# Nanobody substitutions against a halobacterial GCN5-like N-acetyltransferase

A phenylalanine on a β-strand marked the binding site on this target, a GCN5-like N-acetyltransferase from Halobacteria. The binder was a nanobody (VHH). Every complex described here was modelled, and every outcome is a prediction rather than a measurement.

Target sequence: MDPVAAEVEFRLERLEMGDHRALIAIDGSHEEEMDNRPLADGELAGFVATEIDESPPVFDRPDRVIITDIYVREPYRGTRLAHDLVDRATERAREATCTELALEVDIDNSRAIAFYEKRGFETDRRRMMRPVDSS

Starting binder sequence: EVQLAESGGGLVEPGGSLRLSCAASGRTFSDLVFGWGRQAPGKQRELVATILRGGYTYYVDSVKGRFTISRDNAKNTVYLQMNSLKPEDTAVYYCNAELSNSIFDGPESWGQGTQVTVSS

In silico complex, binder last:
């Protein structure tokens, strides 16, 4: 754990539209300017977006929360932000009485996969693709 | 892998407007989160607007209310409408794309940039 990175405090902005929710993490240490005008913006640090995936009536499976987008910008990797964003998605799942939290991640992204596996995610399915002739 | 090409920059007087475009090609456009960053002389590049896959938008305070990011899935294009431009907006503007759920690593794509100069 990086002690300097661990002390960054983030401001979260919530955006909601129906079953979709996004949390935007802002490093607010730059926002307020003292005697030297103009004011500086806060720095976007990362985000998590989720939606409720309701089970179709004909299936007997629980509803689940899908992480549709999650990202931590490079300066903030090594902080608690990645953990906090996943925790927020987990909190949403609990609030919505969903027993599953799901996402899709590129198979080539080994660091993200390792992070998710450490947080208890397991591979559920594969998307299989092949090129076709475009002529 | 995603290629990004910005256009629409130029010289404009304070209070004027410009619309930047970013053409994206490569894999599935709908899997990407897009943003616009800018880099003024002597400063670090900063993201100023972001549009998520679900259409959510975020803006830094200095551009909120003046800039609008949008995406057109049919044209694989992202736009930045910039109104009420100020000299402080002078910068090279870069289109950015991130693959969804690439929390630490993954393709990070930036375009070559387009110059915006706001001067009387």
């Amino acid at each position: 754990m990086d002690p300097v990175a661990a002390e960054v405090e983030f401001r979260l902005e919530r955006l909601e539209m129906g079953d979709h929710r996004a949390l935007i993490a802002i490093d607010g240490s730059h926002e307020e300017e003292m005697d030297n005008r103009p004011l500086a913006d806060g720095e976007l640090a990362g985000f998590v977006a989720t939606e409720i995936d309701e089970s179709p009536p004909v299936f007997d499976r629980p509803d689940r929360v899908i992480i549709t987008d999650i990202y931590v910008r490079e300066p903030y990797r090594g902080t608690r932000l990645a953990h906090d964003l996943v925790d927020r998605a987990t909190e949403r799942a609990r609030e919505a009485t969903c027993t599953e939290l799901a996402l899709e991640v590129d198979i080539d992204n080994s660091r993200a996969i390792a992070f998710y596996e450490k947080r208890g995610f397991e591979t559920d399915r594969r998307r299989m693709m092949r090129p076709v002739d475009s002529s | 892998e995603v290629q990004l090409a910005e256009s629409g920059g130029g010289l404009v007087e304070p209070g004027g407007s410009l619309r930047l475009s970013c053409a994206a090609s490569g894999r599935t456009f709908s899997d990407l989160v897009f943003g616009w960053g800018r880099q003024a002389p002597g400063k670090q590049r900063e993201l100023v607007a972001t549009i998520l896959r679900g259409g959510y938008t975020y803006y830094v305070d200095s551009v909120k209310g003046r800039f609008t990011i949008s995406r057109d899935n049919a044209k694989n294009t992202v736009y930045l409408q910039m109104n009420s431009l100020k000299p402080e907006d002078t910068a090279v503007y870069y289109c950015n794309a991130e693959l969804s759920n690439s929390i630490f690593d993954g393709p990070e794509s930036w375009g070559q940039g387009t110059q915006v100069t706001v001067s009387s």

Numbering runs sequentially along each chain, not by an antibody scheme. In the starting model, the binder's V33 and L52 rested against that phenylalanine, target F47. CDR2 lay across the target's strands, while CDR3 reached from target D69 and I70 to the helix carrying F115 and Y116. Each mutant was made from the best design so far, called the baseline, and compared with it.

## 1. S100T

Binder S100, in CDR3, hydrogen-bonded to target D69 and the backbone of T68. With threonine there, the mutant scored level with the baseline and was not kept. T100 held only the D69 bond, while binder S102 gained one to target N109, perhaps an even trade.

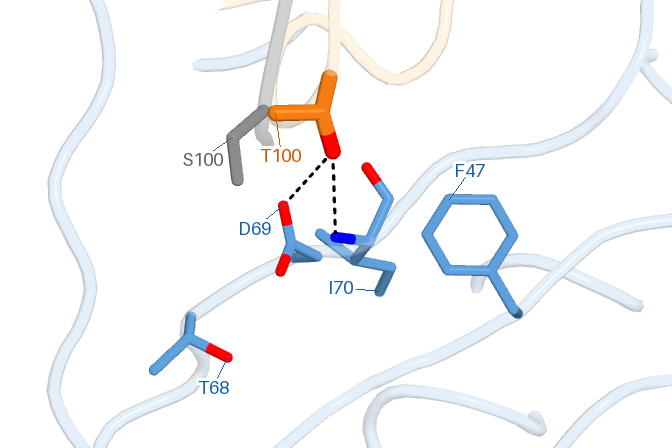
S100T beside target T68, D69 and I70, with the old side chain gray, the new one orange and target residues blue. The close-ups each come from a single predicted structure, whose polar contacts are dashed; the text goes by what most predictions agree on, which may be fewer bonds.

## 2. L52S+T57K+F104Y

In the binder's CDR2, L52 lay against target F47 and T57 grazed L15. In CDR3, F104 contacted target R77, A82, R111 and F115. The combination scored far below the baseline and was dropped. The model could not place this binder reliably, so no new contacts could be read. Making two hydrophobic contact residues more polar may have hurt, but no single substitution could be blamed.

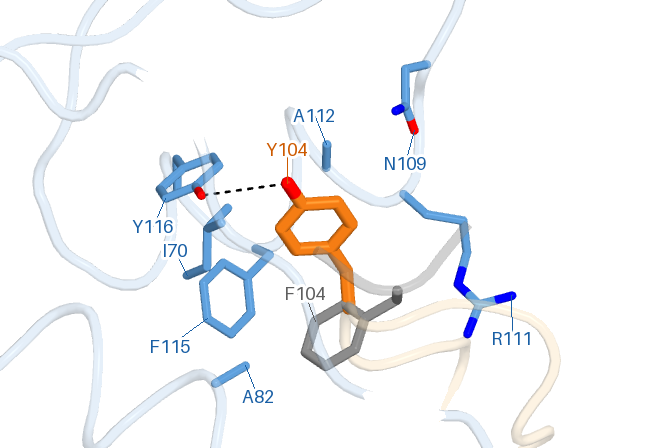
F104Y with target A82, R111, A112, F115 and Y116.

## 3. L99R

L99 in the binder's CDR3 only brushed target D106. Arginine scored above the baseline and was carried forward. R99 lay against target D106 and formed salt bridges with it and D108. Binder R27 also paired with target D108, and binder E108 hydrogen-bonded to target Y71 and the E74 backbone. A long, positive side chain probably suited this acidic loop, to which leucine offered little.

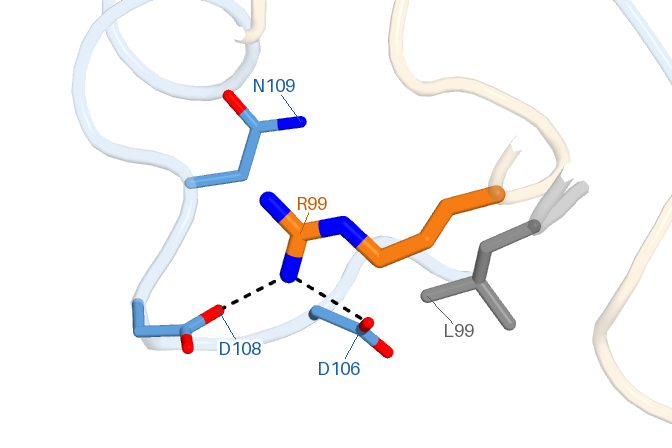
L99R next to target D106, D108 and N109.

## 4. N101R

Binder N101, in CDR3, sat against target I70 and hydrogen-bonded to the backbones of I70 and E104, while its own backbone bonded to Y116. This mutant scored below the baseline, so asparagine stayed. R101 bonded to the backbones of target T68, I70 and E104 but lost the Y116 link, and binder R99 no longer lay against target D106. The longer side chain may have strained the loop's fit.

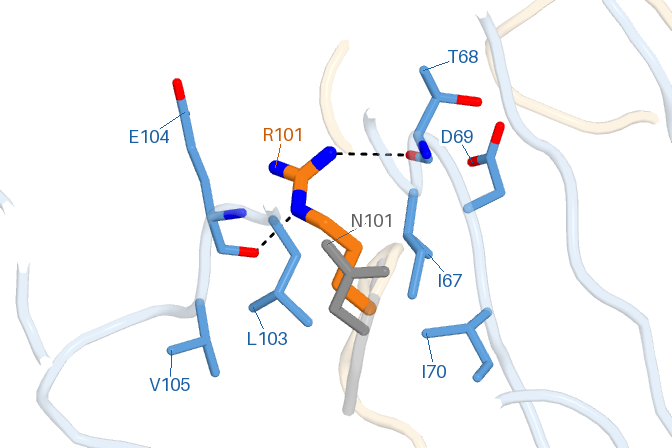
N101R among target T68, D69, I70 and E104.

## 5. G54A

G54 in the binder's CDR2 made marginal contact with target D69. Alanine scored about the same and was not adopted. It only skimmed target H20 and D69, suggesting that the added methyl group had little to engage.

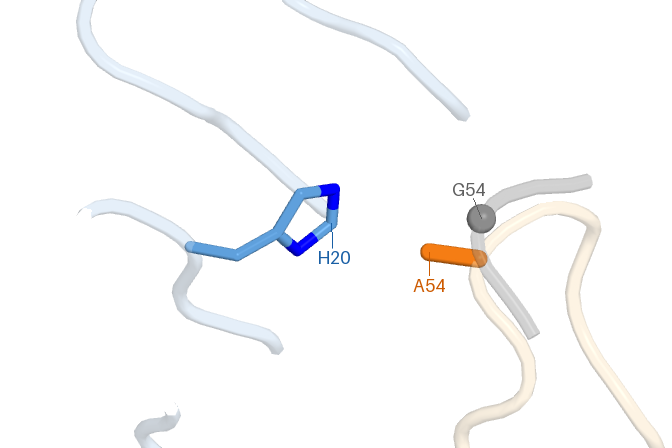
G54A near target H20.

## 6. T50E

Binder T50, in CDR2, lightly touched target L44 and F47. The glutamate mutant scored far below the baseline and was discarded. E50 contacted target F47 and hydrogen-bonded to Y71, but binder V33 came off F47 and binder R27 lost its salt bridges. Placing a charge against a hydrophobic patch probably cost more than the hydrogen bond returned.

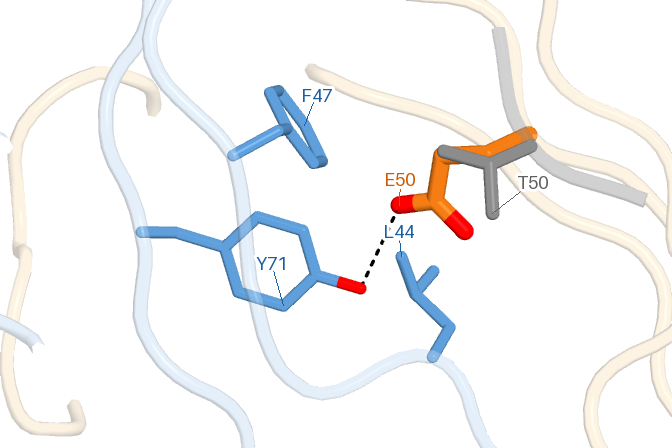
T50E with target L44, F47 and Y71.

## 7. Y56W

Y56 in the binder's CDR2 rested on target H20, A22 and A49. Tryptophan scored on a par with the baseline, which stayed unchanged. W56 spread over target L15, E16, M17, H20, R21 and A22, while binder R27 lost its salt bridges and binder V33 left target D69. Wider coverage alone apparently brought no net benefit.

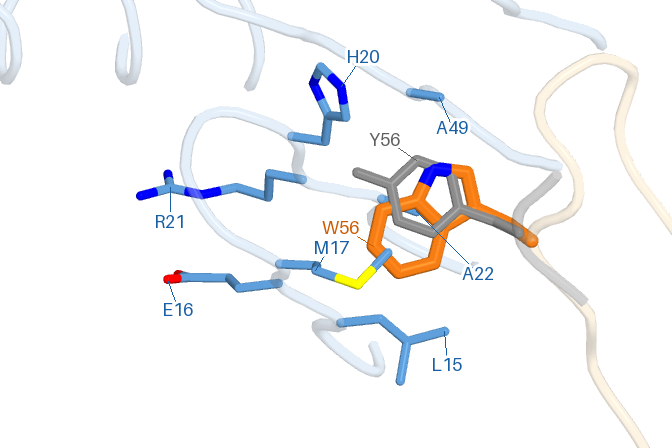
Y56W against target L15, M17, H20, R21 and A22.

## 8. R99Y

Binder R99 formed salt bridges from CDR3 to target D106 and D108. The tyrosine version scored below the baseline, and arginine was retained. Y99 found no lasting contact with the target. Since both leucine and tyrosine trailed arginine, charge probably mattered more than bulk here.

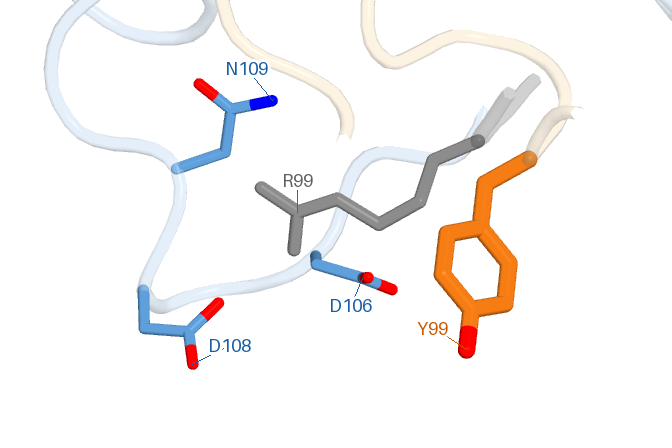
R99Y beside target D106, D108 and N109.

## 9. R53H+Y58L+D105N

In the binder's CDR2, R53 bonded to the target T68 backbone and lay against D69, while Y58 covered target I24, I26 and L44. In CDR3, D105 touched target N109 and bonded through its backbone to R77. Together, the substitutions scored far below the baseline, and none was kept.

H53 bonded through its backbone to target D69, L58 met target I24 and F47, and N105 scarcely reached target R77 and R111. Binder V33 also lost target F47. Each position gave up contacts, so the cause could not be narrowed to one.

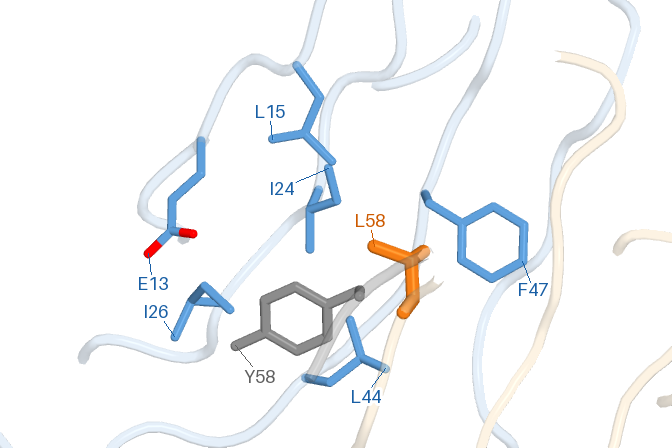
Y58L with target I24, I26, L44 and F47.

## 10. R53K+Y56I+Y58F

These substitutions all fell in the binder's CDR2. R53 had engaged target T68 and D69, Y56 had covered target H20, A22 and A49, and Y58 had met target I24, I26 and L44. The mutant scored above the baseline and replaced it.

K53 hardly touched target T68, but I56 fitted against target L15, M17, H20, R21 and A22, and F58 against target L15, I24, L44 and F47. Binder S100 lost its hydrogen bonds to the target, while N101 and I103 gained bonds to the target backbone. Nonpolar side chains may have suited the largely hydrophobic strands better than tyrosines, although this mutant alone could not apportion credit.

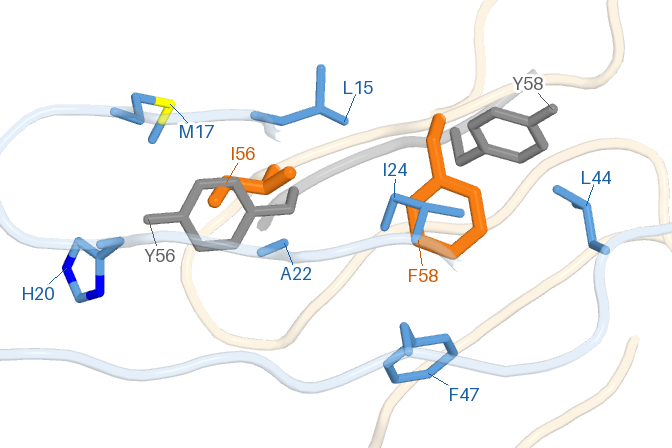
Y56I and Y58F over target L15, M17, A22, I24, L44 and F47.

## 11. K53P

Binder K53, in CDR2, had only a glancing contact with target T68. Proline scored far below the baseline and was rejected. P53 touched target D69, but the whole binder shifted: I56 lost target H20, and F58 lost target L15 and F47. Proline's constrained backbone probably disturbed the loop that positioned those neighbours.

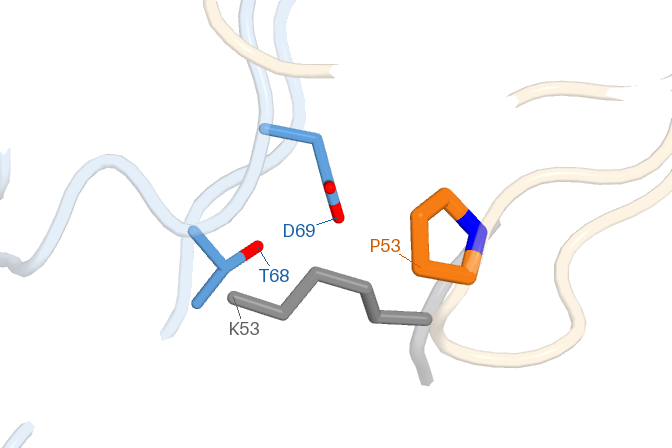
K53P near target T68 and D69.

## 12. I56Y

This substitution restored the starting residue in the binder's CDR2, where I56 contacted target L15, M17, H20, R21 and A22. It scored below the baseline, so isoleucine remained. Y56 added hydrogen bonds to the target H20 and R21 backbones, yet binder F58 came away from target L15 and F47. The reversion isolated a benefit of isoleucine in this background, possibly because its smaller size let F58 settle.

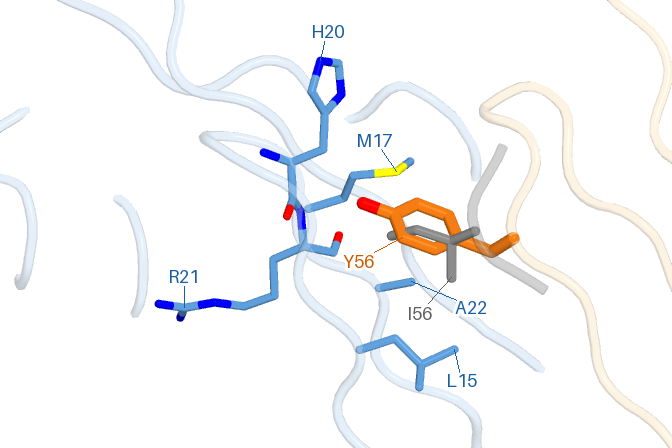
I56Y against target L15, M17, H20, R21 and A22.

## 13. N101H

In this baseline, N101 in the binder's CDR3 hydrogen-bonded to the backbones of target I67, I70 and E104, and through its own backbone to D69 and Y116. Histidine scored above it, giving a new baseline. H101 kept the E104 bond, lay against target D69, V105 and Y116, and bonded to Y116 through its side chain. A compact polar ring seemed to fit where the longer arginine had lost touch with Y116.

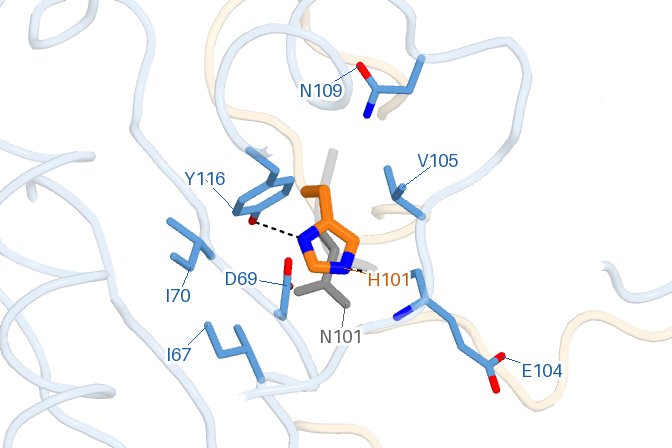
N101H among target D69, E104, V105, N109 and Y116.

## 14. L52F

Binder L52, in CDR2, leaned on target F47. With phenylalanine, the design scored far below the baseline and was set aside. F52 reached target A22 and I24 as well as F47, but binder F58 lost target F47 and binder L47 lost target L44. The larger ring probably crowded an already filled patch.

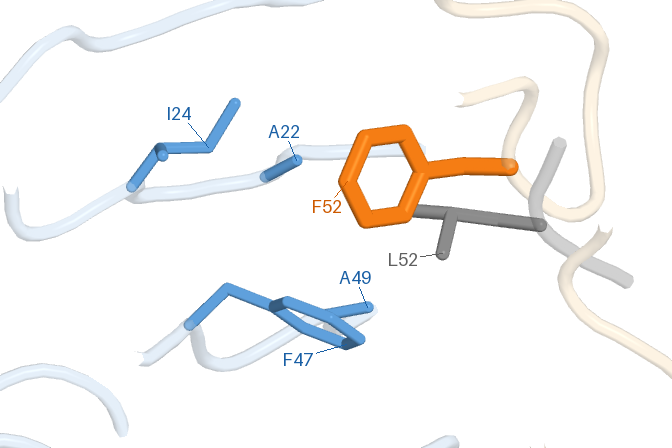
L52F with target A22, I24, F47 and A49.

## 15. P107R

P107 in the binder's CDR3 had no persistent contact with the target. The arginine mutant scored above the baseline and was kept. R107 formed salt bridges with target D106 and D108 and rested against N109. As at position 99, the likely gain came from bringing positive charge to the acidic loop.

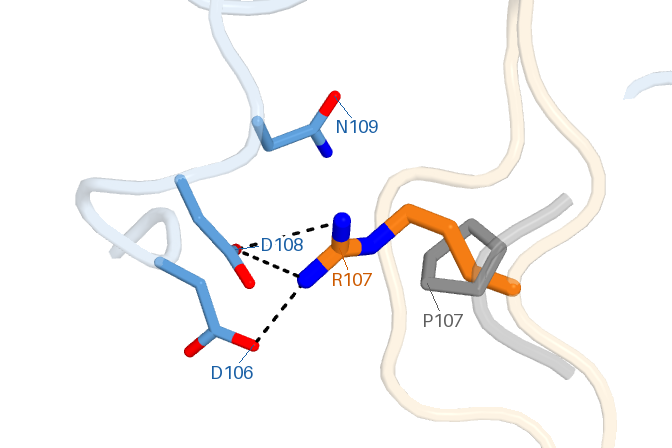
P107R next to target D106, D108 and N109.

## The resulting design

The best design carried R53K+Y56I+Y58F+L99R+N101H+P107R. It scored far above the starting binder, and its interface was predicted with confidence.

Final binder sequence: EVQLAESGGGLVEPGGSLRLSCAASGRTFSDLVFGWGRQAPGKQRELVATILKGGITFYVDSVKGRFTISRDNAKNTVYLQMNSLKPEDTAVYYCNAERSHSIFDGRESWGQGTQVTVSS

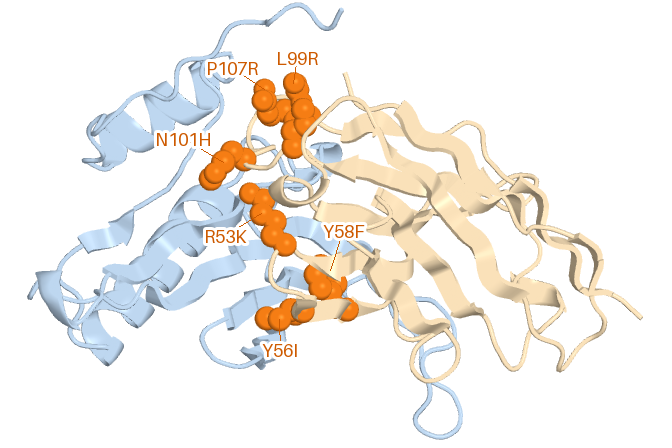
The whole final complex, with the target pale blue, the binder pale orange and side chains that differ from the start as orange spheres.

## What this target wants from a binder

On the strands around target F47, the predictions favored closely sized hydrophobic side chains in CDR2: leucine at 52, isoleucine at 56 and phenylalanine at 58, though F58 was never tested alone. Facing target D106 and D108, they favored arginines at binder positions 99 and 107. At binder position 101 they preferred histidine, which both contacted and hydrogen-bonded to target Y116. Nearby, binder I103 and F104 supplied hydrophobic contact with target F115.

The predictions argued against a negative charge at binder position 50, extra bulk at 52, proline at 53 and arginine at 101. Added contacts were no guarantee of a gain, particularly when they came with a neighbouring binder residue losing its hold on target F47.